Nanobody design against a bacterial anti-sigma factor antagonist

Target sequence: MKVELIDHDGVIVVSPSGEIDMYSSPELRKQLLSLIKKKTSPIIVALRDVSYIDSSGIATFVEALKRMMPYKGKLKITEIPESIMKIFNFSKLDKVFEMYETIDDAIKS

Starting nanobody, numbered sequentially along the chain: QVQLVESGGGLVQAGGSLRLSCAASGSFDSGDTRGWYRQAPGKERELVAAIDVALGFEYYADSVKGRFTISRDNAKNTVYLQMNSLKPEDTAVYYCAADDISKWKAYWGQGTQVTVSS

This is the structural model for those sequences.
């Protein structure tokens, strides 16, 4: 799993690729916590290249959301593959996260 | 403290089958994700199959779909990987893993060698 940080019109986009699982999620967590330490907002996560996510990956995003609350930071998830969306829906996380189809939509919101 | 012990590896001819077992000890609760990973020489460790124990949700890597089956025995706190139609490309050390989200920790077994001869 690889995590890219991309500057998209002045907004940081976190773009992991591959599986977000118990083996790989620590690196993603480290990147998100680093951005949160700087009080980055919004943080946009693009999942277009993600093939699988498990409970450790889900927990990583939930932790990020909770840690952003004190500074009213926004975590936005975008470009979610259908297979990953099914996992979010099954876990009822579609009611927890701000989700958008495109990076541009996430930026405009 | 959780300990994971793999068994069932070995040498098998192409087309053959093996069943790996992963017994968890200690006070491990089976409510989290359990998985099988493998690592071939010179390659990175890769996810092979996973199961959400509470929900019965399963994942398989594309390279093993239709040939491998992950399953679980809750009474024995054991997860299995049934490997059918084995290919030389399946040769690797296979590790079982369990996730403990409450401690931000994954547990790993010591690994079991699977060697598939042509």

All structures and binding outcomes here were computed, not measured.

1. Incorporating Y59S and D99L into the starting nanobody was predicted to reduce affinity. Tyr59 in CDR2 had rested against target Tyr52, while Asp99 in CDR3 had touched target Met22 and hydrogen-bonded to target Ser56. The variant could not be placed reliably, perhaps because it gave up both an aromatic contact and a polar one.

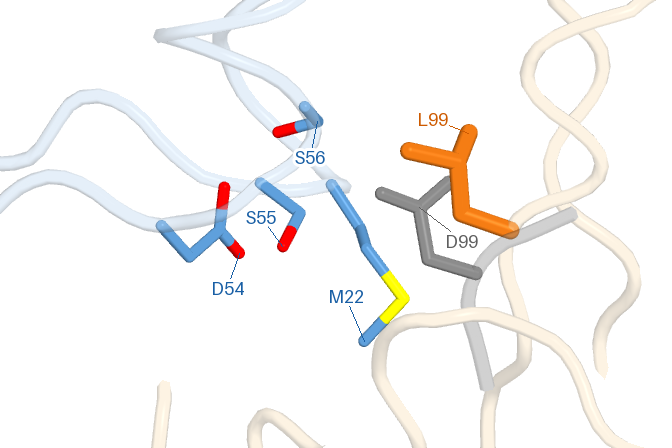
D99L near target Met22, Asp54 and Ser56, with the old side chain gray, the new one orange and target residues blue. Dashes in these pictures mark polar contacts in a single prediction; a bond that most other predictions lack is treated as absent in the text.

2. When F57N and Y59L were introduced, the predicted verdict was severe impairment. These CDR2 rings had covered target Ile87 and Tyr52, respectively. No dependable complex emerged, suggesting that the smaller replacements left too little nonpolar surface there.

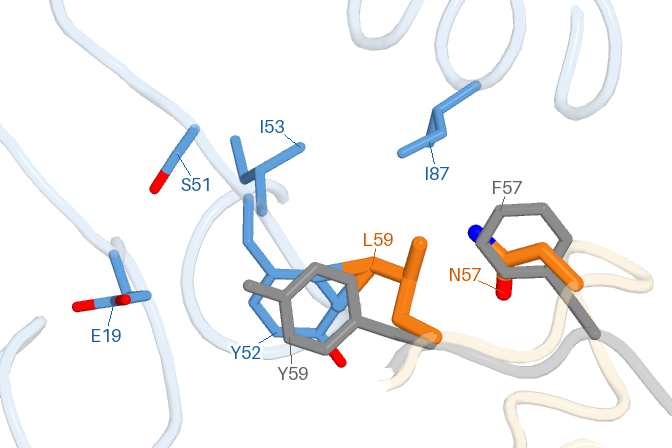
F57N and Y59L near target Tyr52 and Ile87.

3. As I read the prediction, A50W with A98M was a large loss for binding. Ala50 in CDR2 had only grazed target Tyr52, as Ala98 in CDR3 had target Met22. The binding mode became uncertain, possibly for lack of room for the added bulk.

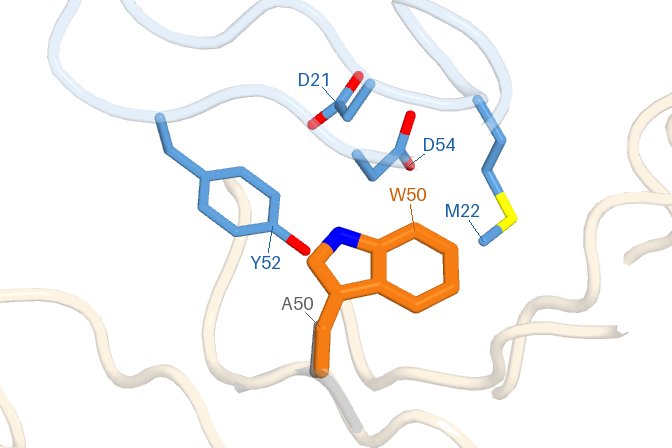
A50W overlaid on the earlier pose, near target Met22 and Tyr52.

4. Incorporating T33V and I101T was expected to reduce affinity sharply. Thr33 in CDR1 had lain against target Met22 and Asp54, and Ile101 in CDR3 against target Ser55 and Ser56. With no trustworthy model of the new complex, the contacts could not show which mutation was responsible.

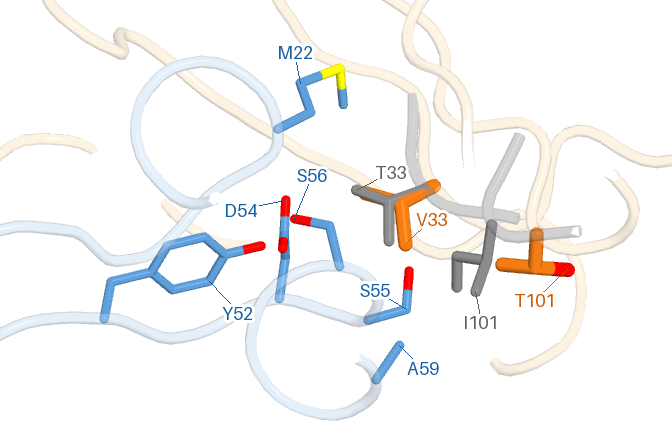
T33V and I101T overlaid on the earlier pose, near target Met22, Asp54, Ser55 and Ser56.

5. With Y59H and I101F, the computed verdict was severe impairment, again without a reliable placement. Histidine offered target Tyr52 a smaller, more polar ring, while phenylalanine brought more bulk toward target Ser55 and Ser56. Either could have spoiled the fit.

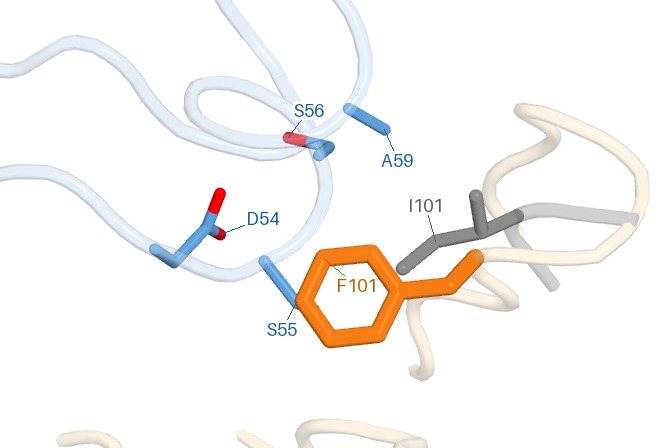
I101F overlaid on the earlier pose, near target Ser55 and Ser56.

6. To my eye, D99S with W104F was a predicted gain, and it became the best design so far. In CDR3, Ser99 kept the contact with target Met22 and lost the hydrogen bond to target Ser56, but removed a negative charge beside target Asp54, plausibly easing repulsion. Phe104 retained target Arg29, Ala59 and Glu63 while releasing Thr60. Framework Tyr37 gained a hydrogen bond to the target's Met22 backbone, although binder Asp52 now sat near the like-charged target Asp54.

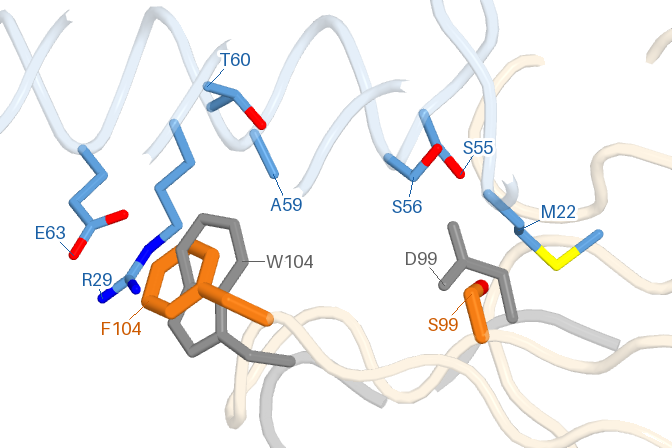
D99S and W104F near target Met22, Arg29, Ser56, Ala59 and Glu63.

7. Adding D52L and L55A in CDR2 was predicted to reduce affinity. Leu52 reached target Tyr52 and Ile87 and removed the charge conflict, but forfeited the aspartate's hydrogen bonds to the side chain and backbone of target Ser55. Ala55 touched target Phe90, where the leucine had covered target Asp54, Ser55 and Ile58. These losses apparently outweighed new hydrogen bonds from binder Thr33 and Tyr59.

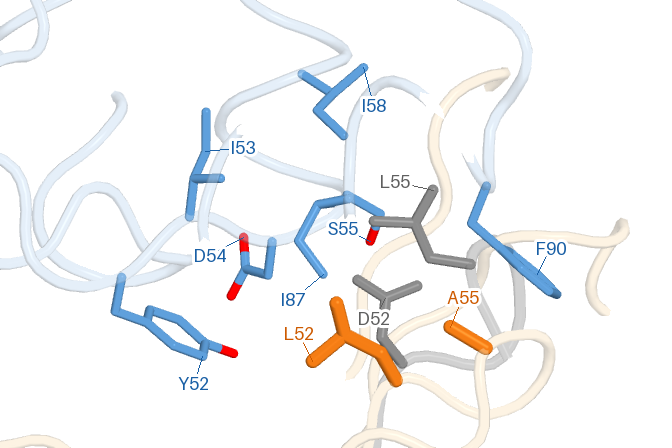
D52L and L55A near target Tyr52, Asp54, Ser55, Ile87 and Phe90.

8. When D32H and T33V were introduced in CDR1, the modelled verdict was improvement, and both were kept. Asp32 had just brushed target Ser55, and His32 made no lasting contact. Val33 traded a hydrogen bond to target Ser55 for contact with target Asp54, staying against target Met22. The contacts did not clearly explain the gain, but valine's success here cast suspicion on I101T in round 4.

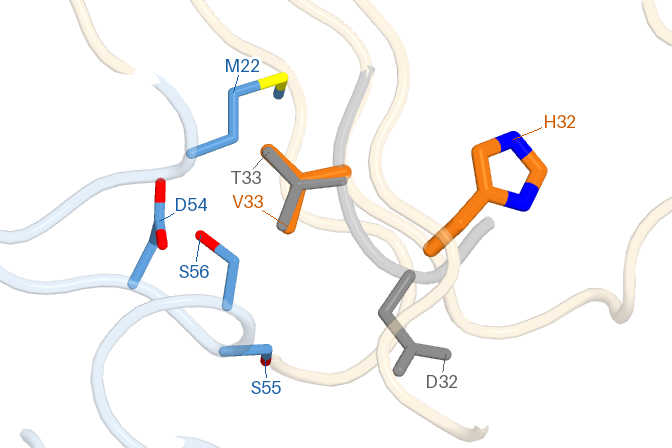
D32H and T33V near target Met22, Asp54 and Ser55.

9. I counted D52L with S99I as a large predicted loss. The variant found no convincing placement. Leucine again could not supply Asp52's hydrogen bonds to target Ser55, and isoleucine may have been too bulky for Ser99's spot beside target Met22.

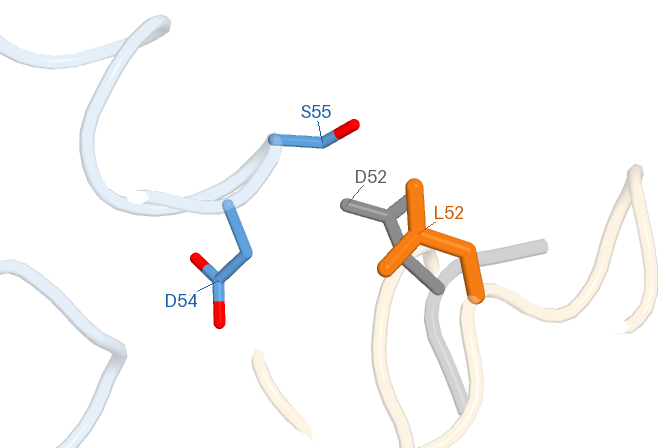
D52L overlaid on the earlier pose, near target Asp54 and Ser55.

10. Incorporating R34E and Y59L was expected to cut affinity sharply. The first reversed a CDR1 charge at the fringe of target Met22, and the second removed the ring lying against target Tyr52. The complex was too uncertain to separate their effects.

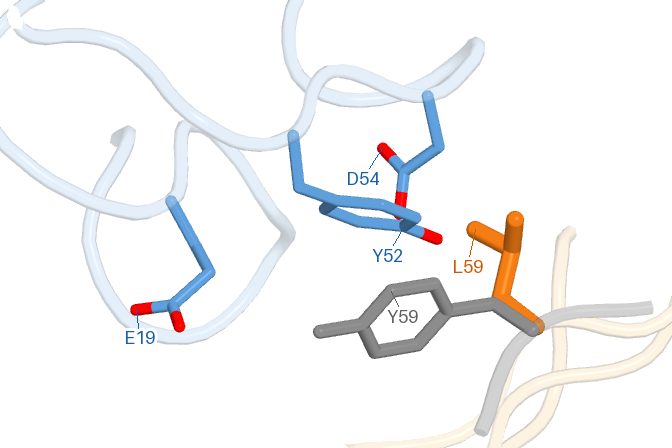
Y59L overlaid on the earlier pose, near target Tyr52.

11. With D52L and F104Y, the predicted verdict was severe impairment, and no credible complex formed. Tyrosine added a hydroxyl to the ring that had met target Ala59 and Glu63. The recurrence of D52L in losing designs pointed toward the missing bonds to target Ser55, though it was never tested alone.

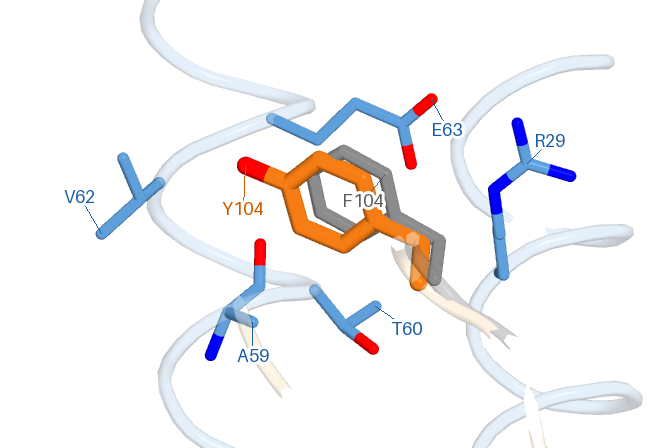
F104Y overlaid on the earlier pose, near target Ala59 and Glu63.

12. As I saw it, R34N with A106T was a computed gain, and it became the best design so far. Asn34, like the arginine, only skimmed target Met22. Thr106 in CDR3 kept alanine's contact with that methionine and added a hydrogen bond to its backbone, a plausible contribution. Binder Leu55 also settled against target Asp54 and Ile58.

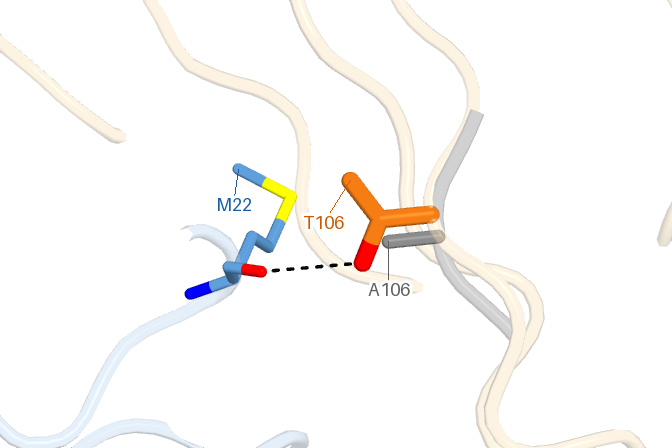
A106T beside target Met22.

13. Incorporating S99A and T106G was predicted to reduce affinity. Ala99 still touched target Met22, but Gly106, having no side chain, lost both the contact and the hydrogen bond there, which seemed the likelier cause. Binder Phe104 also slipped off target Arg29.

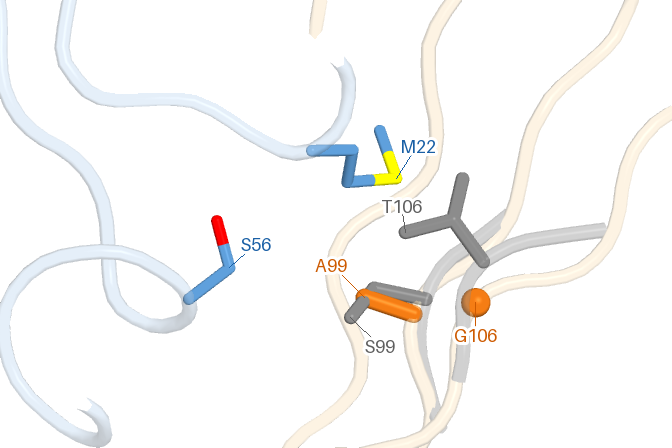
S99A and T106G near target Met22 and Ser56.

14. When V33M and F57N were introduced, the modelled verdict was impairment. The longer Met33 left target Met22 and Asp54 and lay against target Ser55 and Ser56. Asn57 replaced the ring's contacts with target Tyr52 and Asp54 by a hydrogen bond to that tyrosine. The nanobody shifted, and framework Tyr37 lost its hold on target Asp21 and Tyr23, which new CDR1 contacts with target Ser91 and Lys92 apparently could not offset.

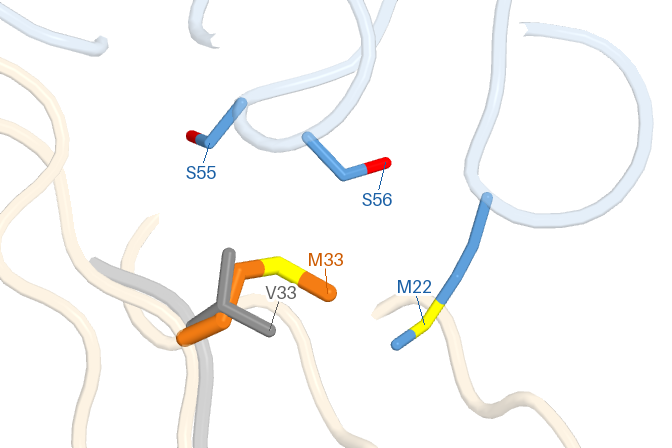
V33M, with the old binder overlaid on the new pose, near target Met22, Ser55 and Ser56.

15. I read G31I, A54L, E58T and F104I together as a predicted gain, and all were carried forward. Positions 31 in CDR1 and 58 in CDR2 had no persistent target contact before or after. Leu54 in CDR2 leaned on target Ser55, which alanine had hardly reached. Ile104 kept target Ala59 and Glu63 but released Arg29. Binder Ile101 gained target Ala59, while Thr106 lost its hydrogen bond. A closer fit along this target helix may have helped, but no single mutation could be credited.

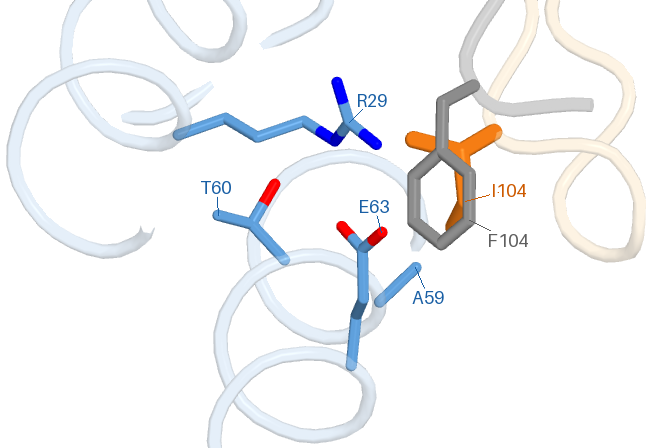
F104I near target Arg29, Ala59 and Glu63.

16. Incorporating A50L and Y59V was expected to lower affinity greatly, and the complex could not be modelled with confidence. Both positions bordered target Tyr52, so leucine may have crowded it while valine withdrew an aromatic partner.

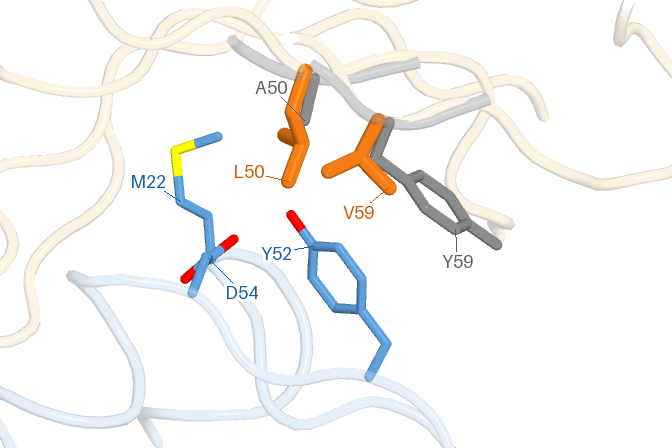
A50L and Y59V overlaid on the earlier pose, near target Tyr52.

17. With V33S and L55I, the computed verdict was severe impairment. Val33 had covered target Met22 and Ser55, and Leu55 had met target Asp54 and Ile87. No reliable arrangement remained, perhaps because serine offered less nonpolar surface or isoleucine branched in the wrong place.

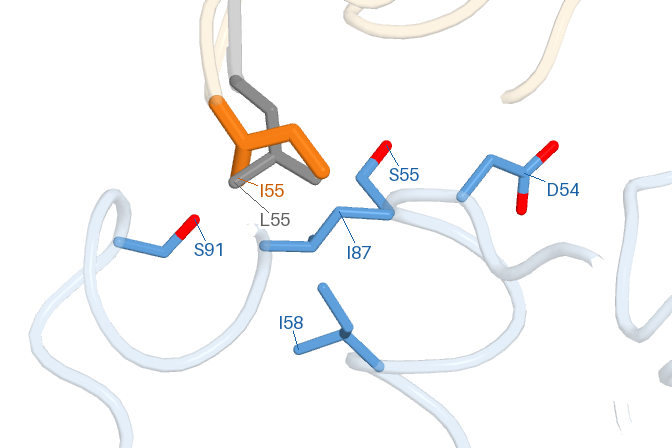
L55I near target Asp54, Ile58 and Ile87.

18. To my mind, Y59L with I104F was a large predicted loss. Leu59 still touched target Tyr52, and Phe104 still met target Ala59 and Glu63, though binder Tyr37 lost its hydrogen bond to the target's Met22 backbone. These contacts explained little of the drop. Since Phe104 had served in earlier best designs, I suspected the loss of Tyr59.

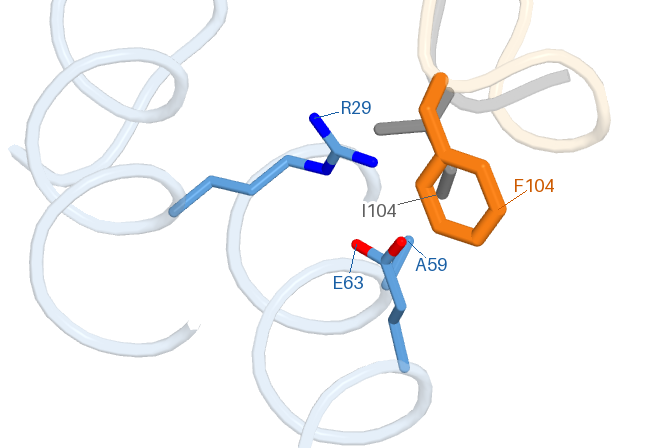
I104F near target Arg29, Ala59 and Glu63.

The round 15 design was the best overall, with a confidently modelled interface and far better predicted binding than the start. It carried G31I, D32H, T33V, R34N, A54L, E58T, D99S, W104I and A106T.

Final sequence: QVQLVESGGGLVQAGGSLRLSCAASGSFDSIHVNGWYRQAPGKERELVAAIDVLLGFTYYADSVKGRFTISRDNAKNTVYLQMNSLKPEDTAVYYCAASDISKIKTYWGQGTQVTVSS

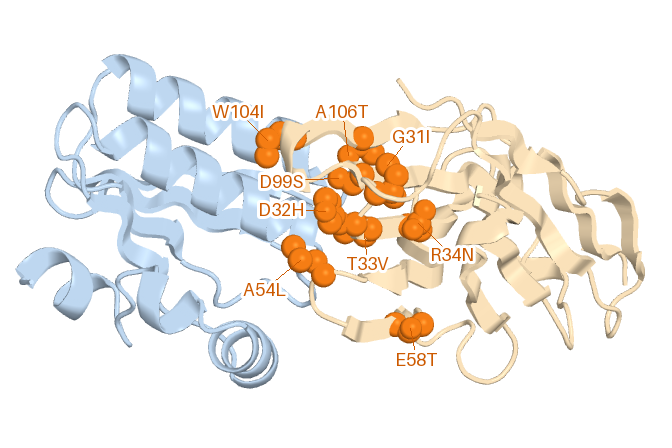
The final complex, with the target pale blue, the binder pale orange and side chains changed from the start as orange spheres.

The predictions favored enclosing target Met22 with small or medium side chains at binder positions 33, 97, 99 and 106. Framework Tyr37 hydrogen-bonded to target Asp21 and the Met22 backbone, while binder Arg45 and Trp108 covered target Tyr23. Target Tyr52 was best served by binder Leu47 and the rings of Phe57 and Tyr59. Along the target helix from Ser55 to Glu63, the preferred partners were aliphatic Leu54, Ile101 and Ile104, plus Asp52, whose hydrogen bonds seemed worth its proximity to target Asp54. Binder Leu55 bridged target Asp54 and Ile87.

Because mutations always came in groups, the cautions are inferences. The predictions argued against replacing binder Tyr59, Phe57, Asp52, Leu55 or Ile101, enlarging Ala50, putting bulk or negative charge at 99, using methionine or serine at 33, and stripping the side chain from 106.